Tuning a nanobody against a GntR family regulator

The starting design is a nanobody (VHH) of 122 residues, set against a GntR family transcriptional regulator from Planctomycetota, or possibly one domain of it.

Target sequence: MYLHLDHQSGEPIYRQIVEQIKFKIACGQLVPADRLPSIRELAGQLKVNPRTVVQAYDELQSGGLVVCKQGQGVFITDNHGAMPAGLRRKAIEDLIKRTLAETSRLGADVSEVRRIFEEVAKEMGAGK

Starting design: QVQLQESGGGSVQPGGSLTLSCAASGYISDDDLIGWFRQAPGKENEGVAAIKVNGSFTTYADSVKGRFTISRDNAKDTVYLRMNSLKPEDTAIYYCASIGVYPGGGGLLVYWGQGTQVTVSS

Computed backbone of the complex, before any changes:
Amino acid sequence: MYLHLDHQSGEPIYRQIVEQIKFKIACGQLVPADRLPSIRELAGQLKVNPRTVVQAYDELQSGGLVVCKQGQGVFITDNHGAMPAGLRRKAIEDLIKRTLAETSRLGADVSEVRRIFEEVAKEMGAGK
Amino acid sequence: QVQLQESGGGSVQPGGSLTLSCAASGYISDDDLIGWFRQAPGKENEGVAAIKVNGSFTTYADSVKGRFTISRDNAKDTVYLRMNSLKPEDTAIYYCASIGVYPGGGGLLVYWGQGTQVTVSS
Repeated sequence: MYLHLDHQSGEPIYRQIVEQIKFKIACGQLVPADRLPSIRELAGQLKVNPRTVVQAYDELQSGGLVVCKQGQGVFITDNHGAMPAGLRRKAIEDLIKRTLAETSRLGADVSEVRRIFEEVAKEMGAGK
Repeated sequence: QVQLQESGGGSVQPGGSLTLSCAASGYISDDDLIGWFRQAPGKENEGVAAIKVNGSFTTYADSVKGRFTISRDNAKDTVYLRMNSLKPEDTAIYYCASIGVYPGGGGLLVYWGQGTQVTVSS
């Protein structure tokens, strides 16, 4: 895989790797089930610390763009484009669950979160 | 949720110039990419250039590097593709797209424009 790194950019190298892979997936140059180079291979090709590639691949996996298959490598997922209605509902539910878990750690109850949500939604214009 | 409208396409002679515009509406995150893609008759879709909404990152396909420049306005509502030294092989329908990632690992979220034709005829 050939990526162009700009060491003079304000963007960290791992972010550049992530962004270029996203662009390649969106344009169809990387398709579902394509195998990415190993961490060592890509680090060697780009002449970067392997930790930088680990960070990039971890971010891609967290975004659902790649999956690590034990003993086989790292592969492009089929999670792109418009989301089916059932998956969209589940994604919204998961976001809400995470938000409620985090606001609970801040000491907020559900009534407070609901109130703040309405205020933020009005500011963003989503309620119009 | 995101709407993109391309403009600025047209016909030009080889060596000529065009500037494409992509007007965006709806919510687009500062971390998203806005990209230009093209599809020539009988060819696969090709990524041409992309810019991060916050302006921190640009990338170009090798085939257009040095000839095309992607930029955005200060309000982040419009992305431009300035195309210089146009060649017949640049003839294609050009699409603007926003490229985000679903929170919680849901993969890419891509919104596409309708496309604008660029024709470079000799």

Numbering runs sequentially along each chain, with no antibody scheme. All structures here are modelled, and every effect comes from a computed assessment of the interface rather than an experiment.

The nanobody straddles a helix of the target. Its CDR2 loop covers one end, where binder K52 forms salt bridges with target E11 and E19. Binder F37, A50 and T59 gather around target F23. CDR3 takes the other end, laying L108 against target K22, I25, A26, L65 and H80, while the backbone of binder G107 hydrogen bonds to that of target G63.

Each variant is compared with the parent sequence, the top-ranked design at that point. Substitutions are always in the binder, and the residues they touch are the target's.

1. Q: What does D31G/S56D/G105W/L108F do? D31 and G105 only graze the target, S56 hydrogen bonds to target E11, and L108 anchors CDR3. A: Predicted affinity decreases sharply. W105 spreads over target G81 to P84 and L87, but F108 lets go of K22 and H80, and the bonds to E11 and G63 made by binder positions 56 and 107 disappear. Placing an aspartate beside acidic E11 may add repulsion.

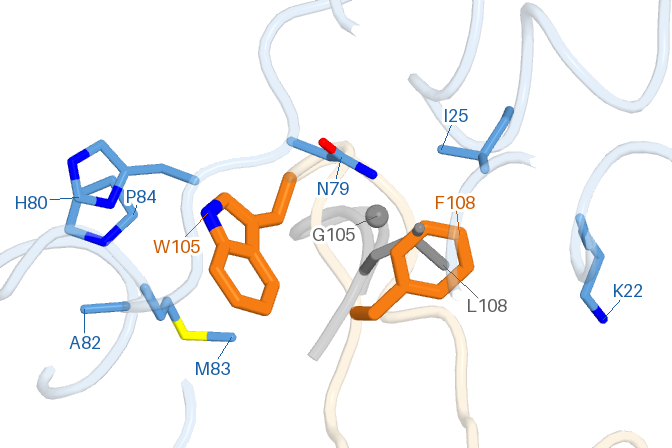
L108F and G105W near target K22, I25, H80 and M83, with old side chains gray, new ones orange and target residues blue. Here and below, any dashes link polar atoms that lie close in one sampled model; the text counts only contacts that most of the models share.

2. Q: How does A50L/S56N/G107F fare? A50 touches target F23, S56 bonds to E11, and G107 pairs with the G63 backbone. A: It ranks worse. L50 keeps F23, but N56 loses E11. F107 turns toward target M83, P84 and L87, leaving binder G106 to take the G63 bond, and binder V101 comes away from G63 and L65. CDR3 seems to rearrange around the ring at some cost.

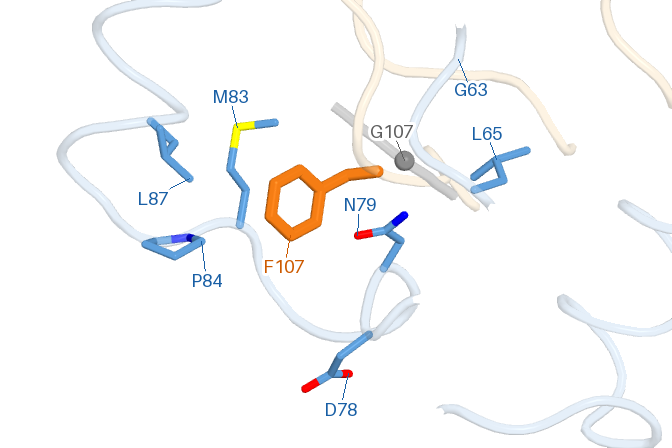
G107F beside target G63, N79, M83, P84 and L87.

3. Q: What about Y102V/L108A/V110F, all in CDR3? Y102 rests on target M83, L108 covers the patch around I25 and L65, and V110 brushes A26. A: The variant is predicted to bind more weakly. A108 retains only L65, and V102 leaves M83. F110 picks up target I25 and A26, but apparently cannot make up for what is removed.

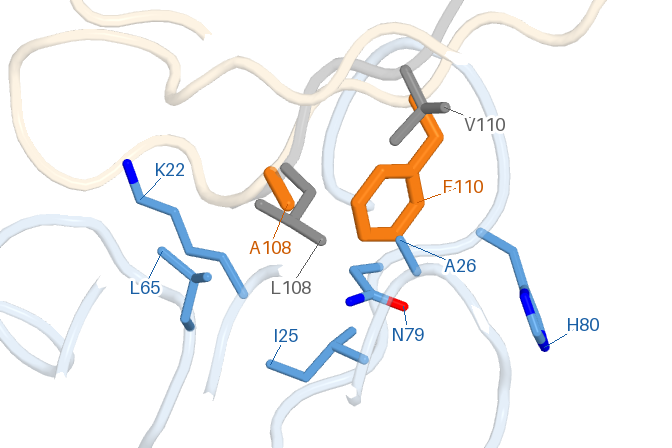
L108A and V110F with target K22, I25, A26 and L65.

4. Q: Where does S56Y/I99Q/V101L/G106P lead? S56 bonds to target E11, I99 touches A26, V101 meets K22, G63 and L65, and G106 skims G63 and N79. A: This set is predicted to be severely damaging. The variant cannot be placed reliably, so there are no new contacts to read. One possibility is that proline denies CDR3 a backbone shape that glycine allows.

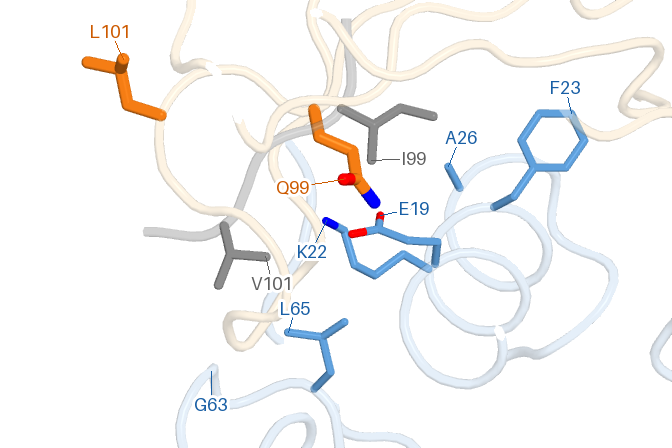
V101L and I99Q laid onto the parent's pose, near target K22, A26, G63 and L65.

5. Q: What follows from L33F/Y102F? L33, in CDR1, lies against target K22, and Y102 against M83. A: Predicted affinity falls steeply. Yet F33 keeps K22 and adds E19 and F23, while F102 still touches M83. The contacts do not explain this result.

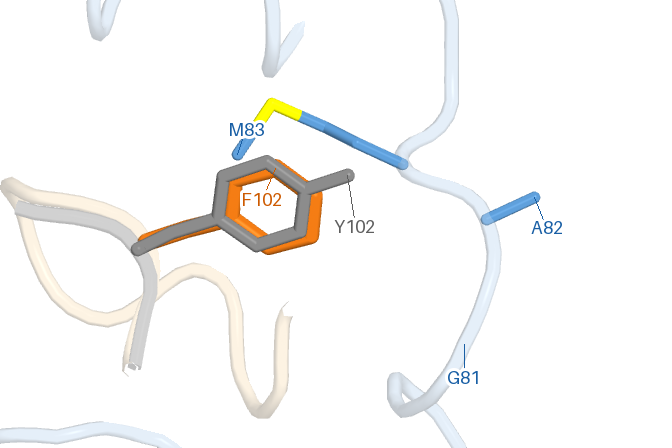
Y102F next to target G81, A82 and M83.

6. Q: What is the effect of A50M/K52N/Y102R? A50 touches target F23, K52 pairs with E11 and E19 but sits close to positively charged R15, and Y102 rests on M83. A: Predicted affinity increases, and this becomes the parent sequence. M50 spans target E19 and F23, N52 hydrogen bonds to E11, and R102 only grazes N79. Binder D31 gains a salt bridge to R15. Removing the like charges and filling space beside the helix may both help, though the three effects cannot be separated.

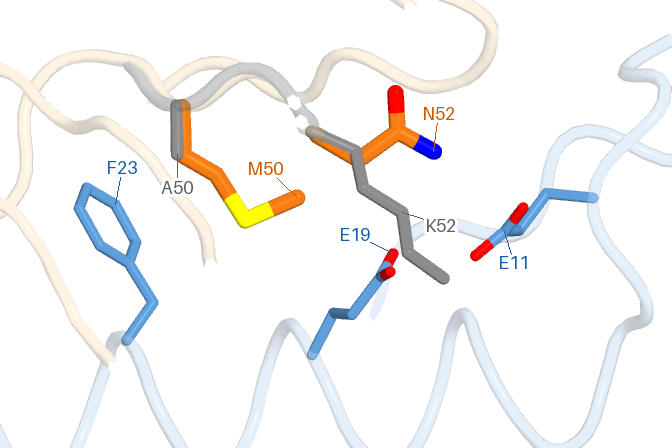
K52N and A50M with target E11, E19 and F23, the old binder laid onto the new pose.

7. Q: How does N52K/S56A/G107K/L108Q compare? N52 and S56 both bond to target E11, G107 bonds to G63, and L108 occupies its largely nonpolar patch. A: It ranks far worse. K52 regains its salt bridges along with its closeness to R15, and K107 pairs with target D78. However, A56 cannot bond to E11, Q108 abandons I25, A26 and L65, and binder D31 loses R15. The new charge pairs seem a poor trade for those contacts.

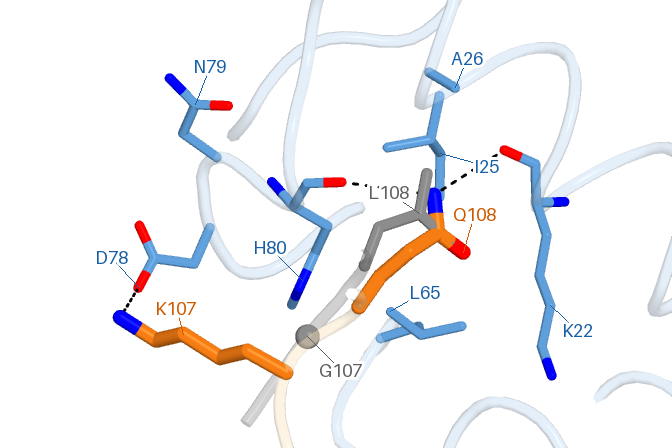
L108Q and G107K among target K22, I25, L65, D78 and H80.

8. Q: What happens with D31S/L33Y/I34M/V53P? D31 holds the salt bridge to target R15, L33 touches E19 and K22, and I34 and V53 make no lasting contact. A: The combination is predicted to be beneficial and is carried forward. Y33 hydrogen bonds to target E11 and lies against E19, while binder S56 gives up its E11 bond. S31, M34 and P53 stay off the target. Tyrosine is the visible candidate for the gain, though the others could act by shaping the loops.

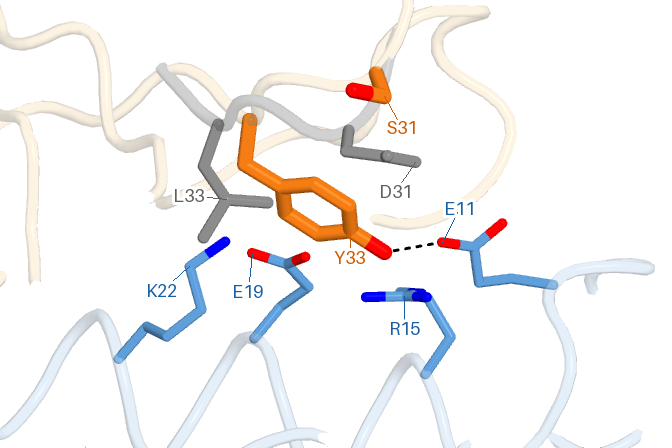
L33Y and D31S near target E11, R15, E19 and K22.

9. Q: What comes of S56N/T58V/G105L/V110Y? All four parent residues make only glancing contact: S56 with target S9, T58 with H4, G105 with S62 to G64, and V110 with A26. A: The variant is predicted to bind much more weakly. N56 bonds to the target S9 backbone, L105 bonds through its backbone to N79, and Y110 covers A26 and G81 to M83. But the nanobody moves, and its framework Y95 leaves target L87. The added bulk may force a poorer overall fit.

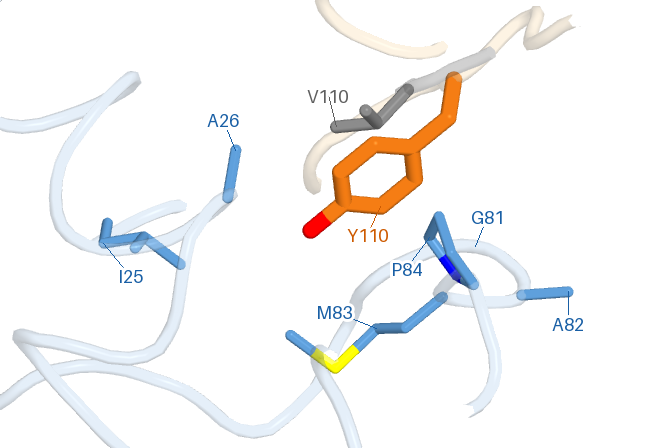
V110Y alongside target A26, G81, A82 and M83.

10. Q: What does N52Y/F57Q/T59W bring to CDR2? N52 bonds to target E11, F57 nestles among D6, S9, E11 and Q16, and T59 touches H4 and Q20. A: These changes are predicted to be strongly deleterious, and no dependable binding position emerges. Removing one well-seated ring while adding two nearby plausibly spoils the loop's fit.

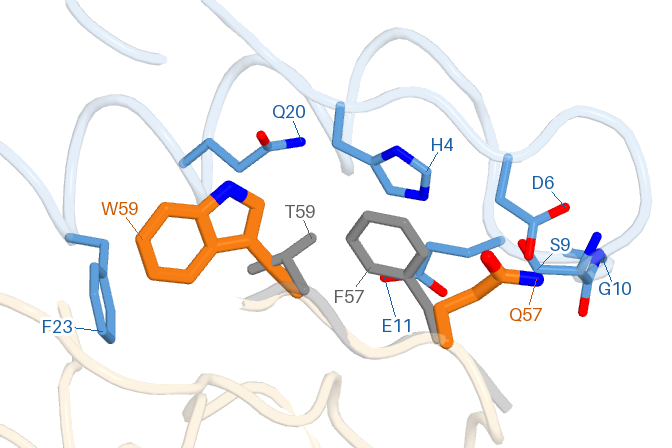
F57Q and T59W laid onto the parent's pose, by target H4, D6, S9, E11 and Q20.

11. Q: And M50I/T58Q/T59R/G106L? M50 lies across target E19, Q20 and F23, T59 meets H4 and Q20, and T58 and G106 brush H4 and G63, respectively. A: Predicted affinity drops a long way, leaving the arrangement of the complex uncertain. Isoleucine may lack methionine's flexible reach, and arginine or leucine may crowd sites that held small residues.

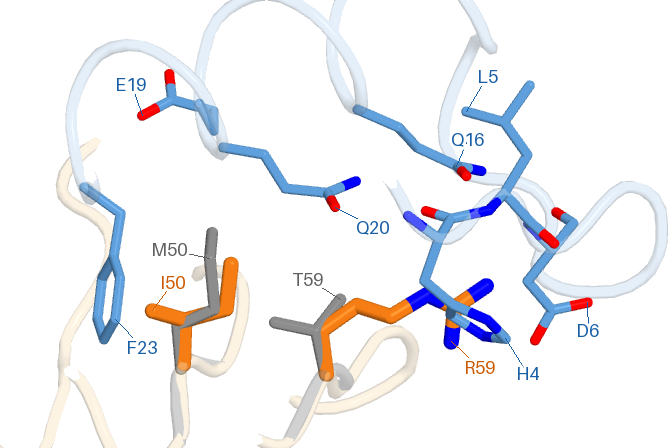
M50I and T59R laid onto the parent's pose, with target H4, E19, Q20 and F23.

12. Q: How does Y33M/G105L/L108W turn out? Y33 bonds to target E11, G105 skims S62 to G64, and L108 sits on K22, I25, A26 and L65. A: It ranks far below the parent sequence and yields no trustworthy complex. Methionine cannot supply the hydroxyl's hydrogen bond, and tryptophan may be too large for the site leucine fills.

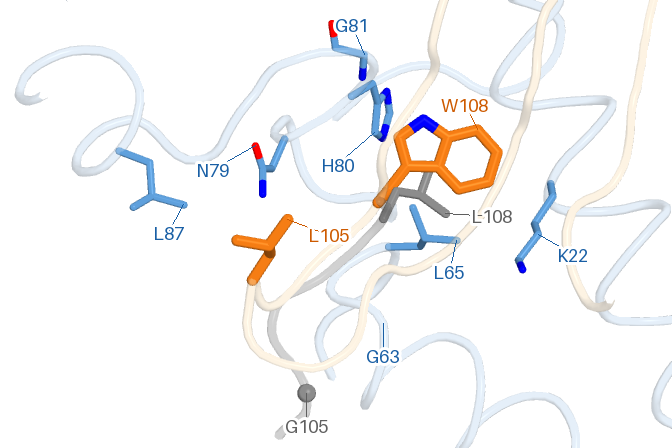
L108W and G105L near target K22, G63, L65 and H80.

13. Q: What does N54S/V101N change? N54 has no persistent partner, while V101 touches target K22, G63 and L65. A: The pair is predicted to be advantageous and joins the parent sequence. N101 trades valine's packing for a hydrogen bond to target K22, whose amine suits an amide oxygen. S54 stays clear of the target, but nearby binder S56 gains a bond to the S9 backbone, so either substitution could contribute.

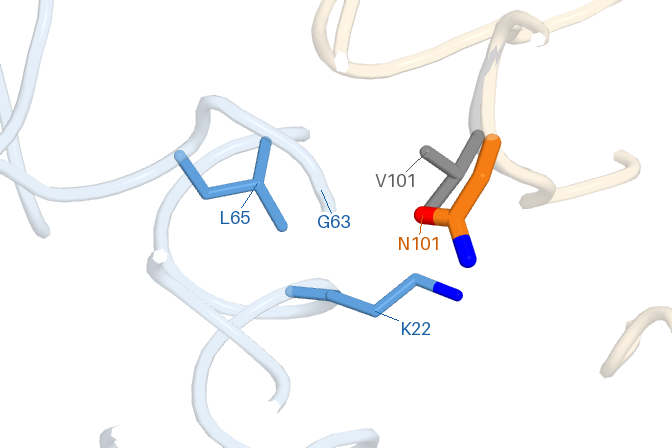
V101N with target K22, G63 and L65.

14. Q: What is the result of F57H/I99V/G105L/G106L? F57 contacts target D6, S9, E11 and Q16, I99 now lies on K22 and F23, and both glycines pass lightly by G63 and N79. A: Much weaker binding is predicted, with no clear placement on the target. Two leucines may restrict the CDR3 turn, while the smaller residues at 57 and 99 offer less surface for packing.

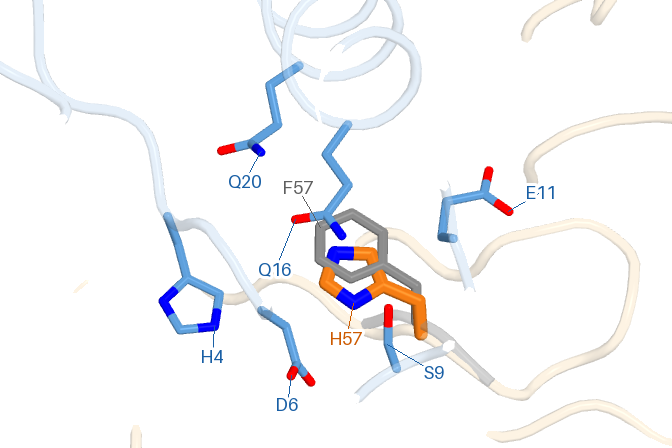
F57H laid onto the parent's pose, among target D6, S9, E11 and Q16.

15. Q: Where does S56Q/G105F/G107I/L108N land? S56 bonds to the target S9 backbone, G105 makes only light contact, G107 bonds to G63, and L108 covers the I25 and L65 patch. A: It is predicted to be highly damaging. The nanobody repositions, with Q56 merely brushing S9, F105 off the target, and I107 and N108 only grazing H80 and G81. Binder L109 moves onto target K22 and I25, which suggests that this surface favors a nonpolar partner.

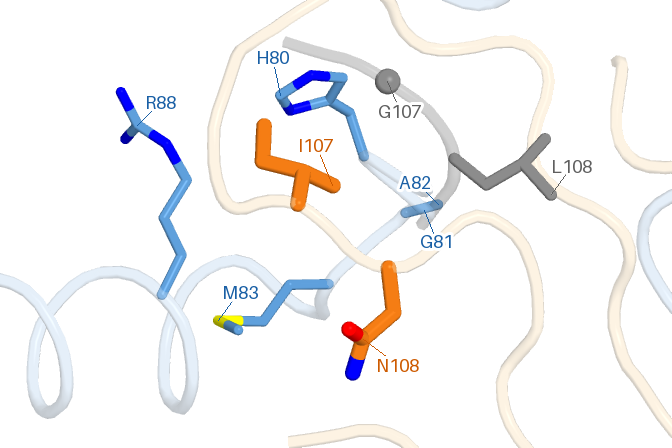
L108N and G107I near target H80, G81, A82 and M83, the old binder laid onto the new pose.

16. Q: How about N52Y/N101E? N52 hydrogen bonds to target E11, and N101 to K22. A: Predicted affinity decreases greatly, even though Y52 bonds to both E11 and E19 and E101 forms a salt bridge with K22. Binder M50 loses target E19 and Q20, and binder S56 loses its S9 bond. The tyrosine may wedge CDR2 away, or the glutamate may be costly to strip of water.

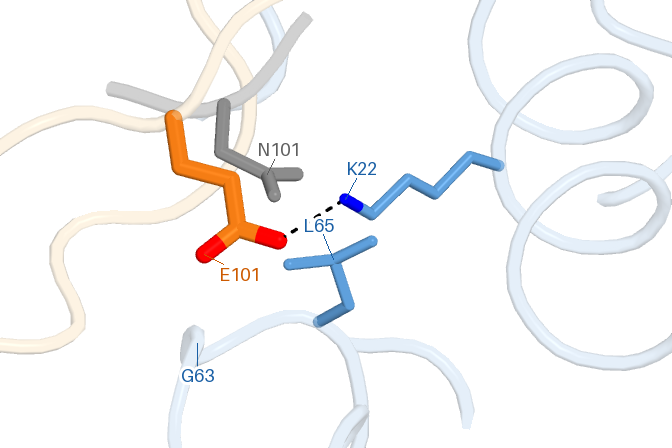
N101E beside target K22, G63 and L65.

17. Q: What does M50N/N52S/F57H do? M50 spans target E19, Q20 and F23, N52 bonds to E11, and F57 reaches from D6 to Q16. A: The variant ranks much worse. N50 keeps only F23, S52 touches E11 without bonding, and H57 gains a bond to Q16 but loses D6. Binder Y33 also loses its E11 bond. The smaller side chains seem to loosen this whole end of the interface.

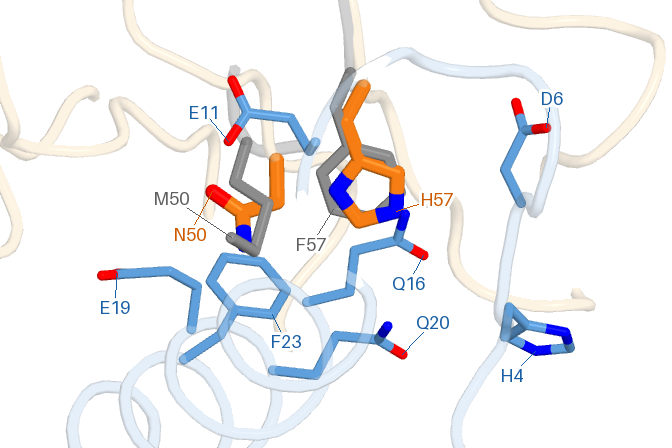
F57H and M50N with target D6, E11, Q16, E19 and F23.

18. Q: What happens with Y33R/F57Y/G106L? Y33 engages target E11 and E19, F57 sits among D6, S9, E11 and Q16, and G106 skims G63 and N79. A: The set is predicted to be very deleterious, and the model settles on no reliable complex. Arginine might seem to suit the two glutamates, but its effect cannot be read here. Every variant that replaces G106 has this same uncertain placement, making that change a suspect.

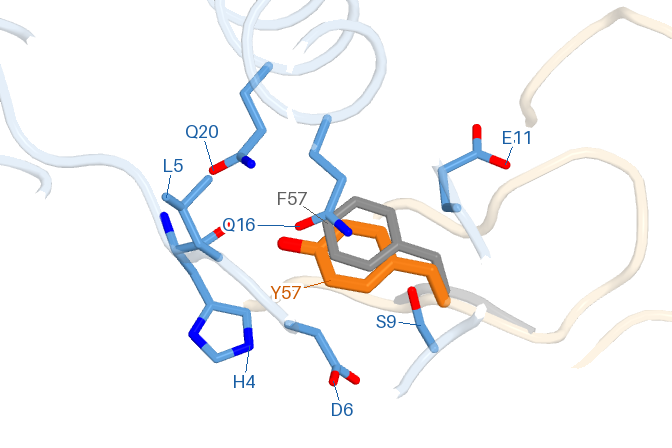
F57Y laid onto the parent's pose, near target D6, S9, E11 and Q16.

The best design overall is variant 13, which carries D31S/L33Y/I34M/A50M/K52N/V53P/N54S/V101N/Y102R. It ranks far better than the start, and its interface is predicted with confidence.

Final design: QVQLQESGGGSVQPGGSLTLSCAASGYISDSDYMGWFRQAPGKENEGVAMINPSGSFTTYADSVKGRFTISRDNAKDTVYLRMNSLKPEDTAIYYCASIGNRPGGGGLLVYWGQGTQVTVSS

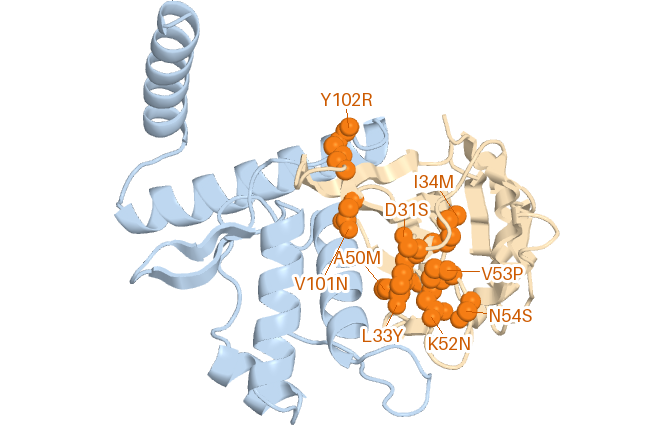
The whole final complex, with the target pale blue, the binder pale orange and side chains that differ from the start as orange spheres.

So what does this target want? Since no substitution is tested alone, the lessons are patterns across combinations. At the polar end, the predictions favor neutral hydrogen bonding: binder Y33 and N52 to target E11, and a small S56 against the S9 backbone. They also favor phenylalanine at 57, threonine at 59 and a flexible methionine at 50, lying across target E19, Q20 and F23.

In CDR3, the predictions favor isoleucine at 99, an amide at 101 for target K22, and leucine at 108 for the patch of I25, A26 and L65. The unchanged framework completes the modelled interface, with binder F37 on target F23 and C27, and binder N45, Y95 and W112 around target L87.

The changes to avoid, by these predictions, are replacing binder glycines 105 to 107, putting anything larger, smaller or polar at 108, and adding bulk at 52. Extra salt bridges and aromatic contacts repeatedly appear in lower-ranked variants, so a new contact is best judged alongside the ones it displaces.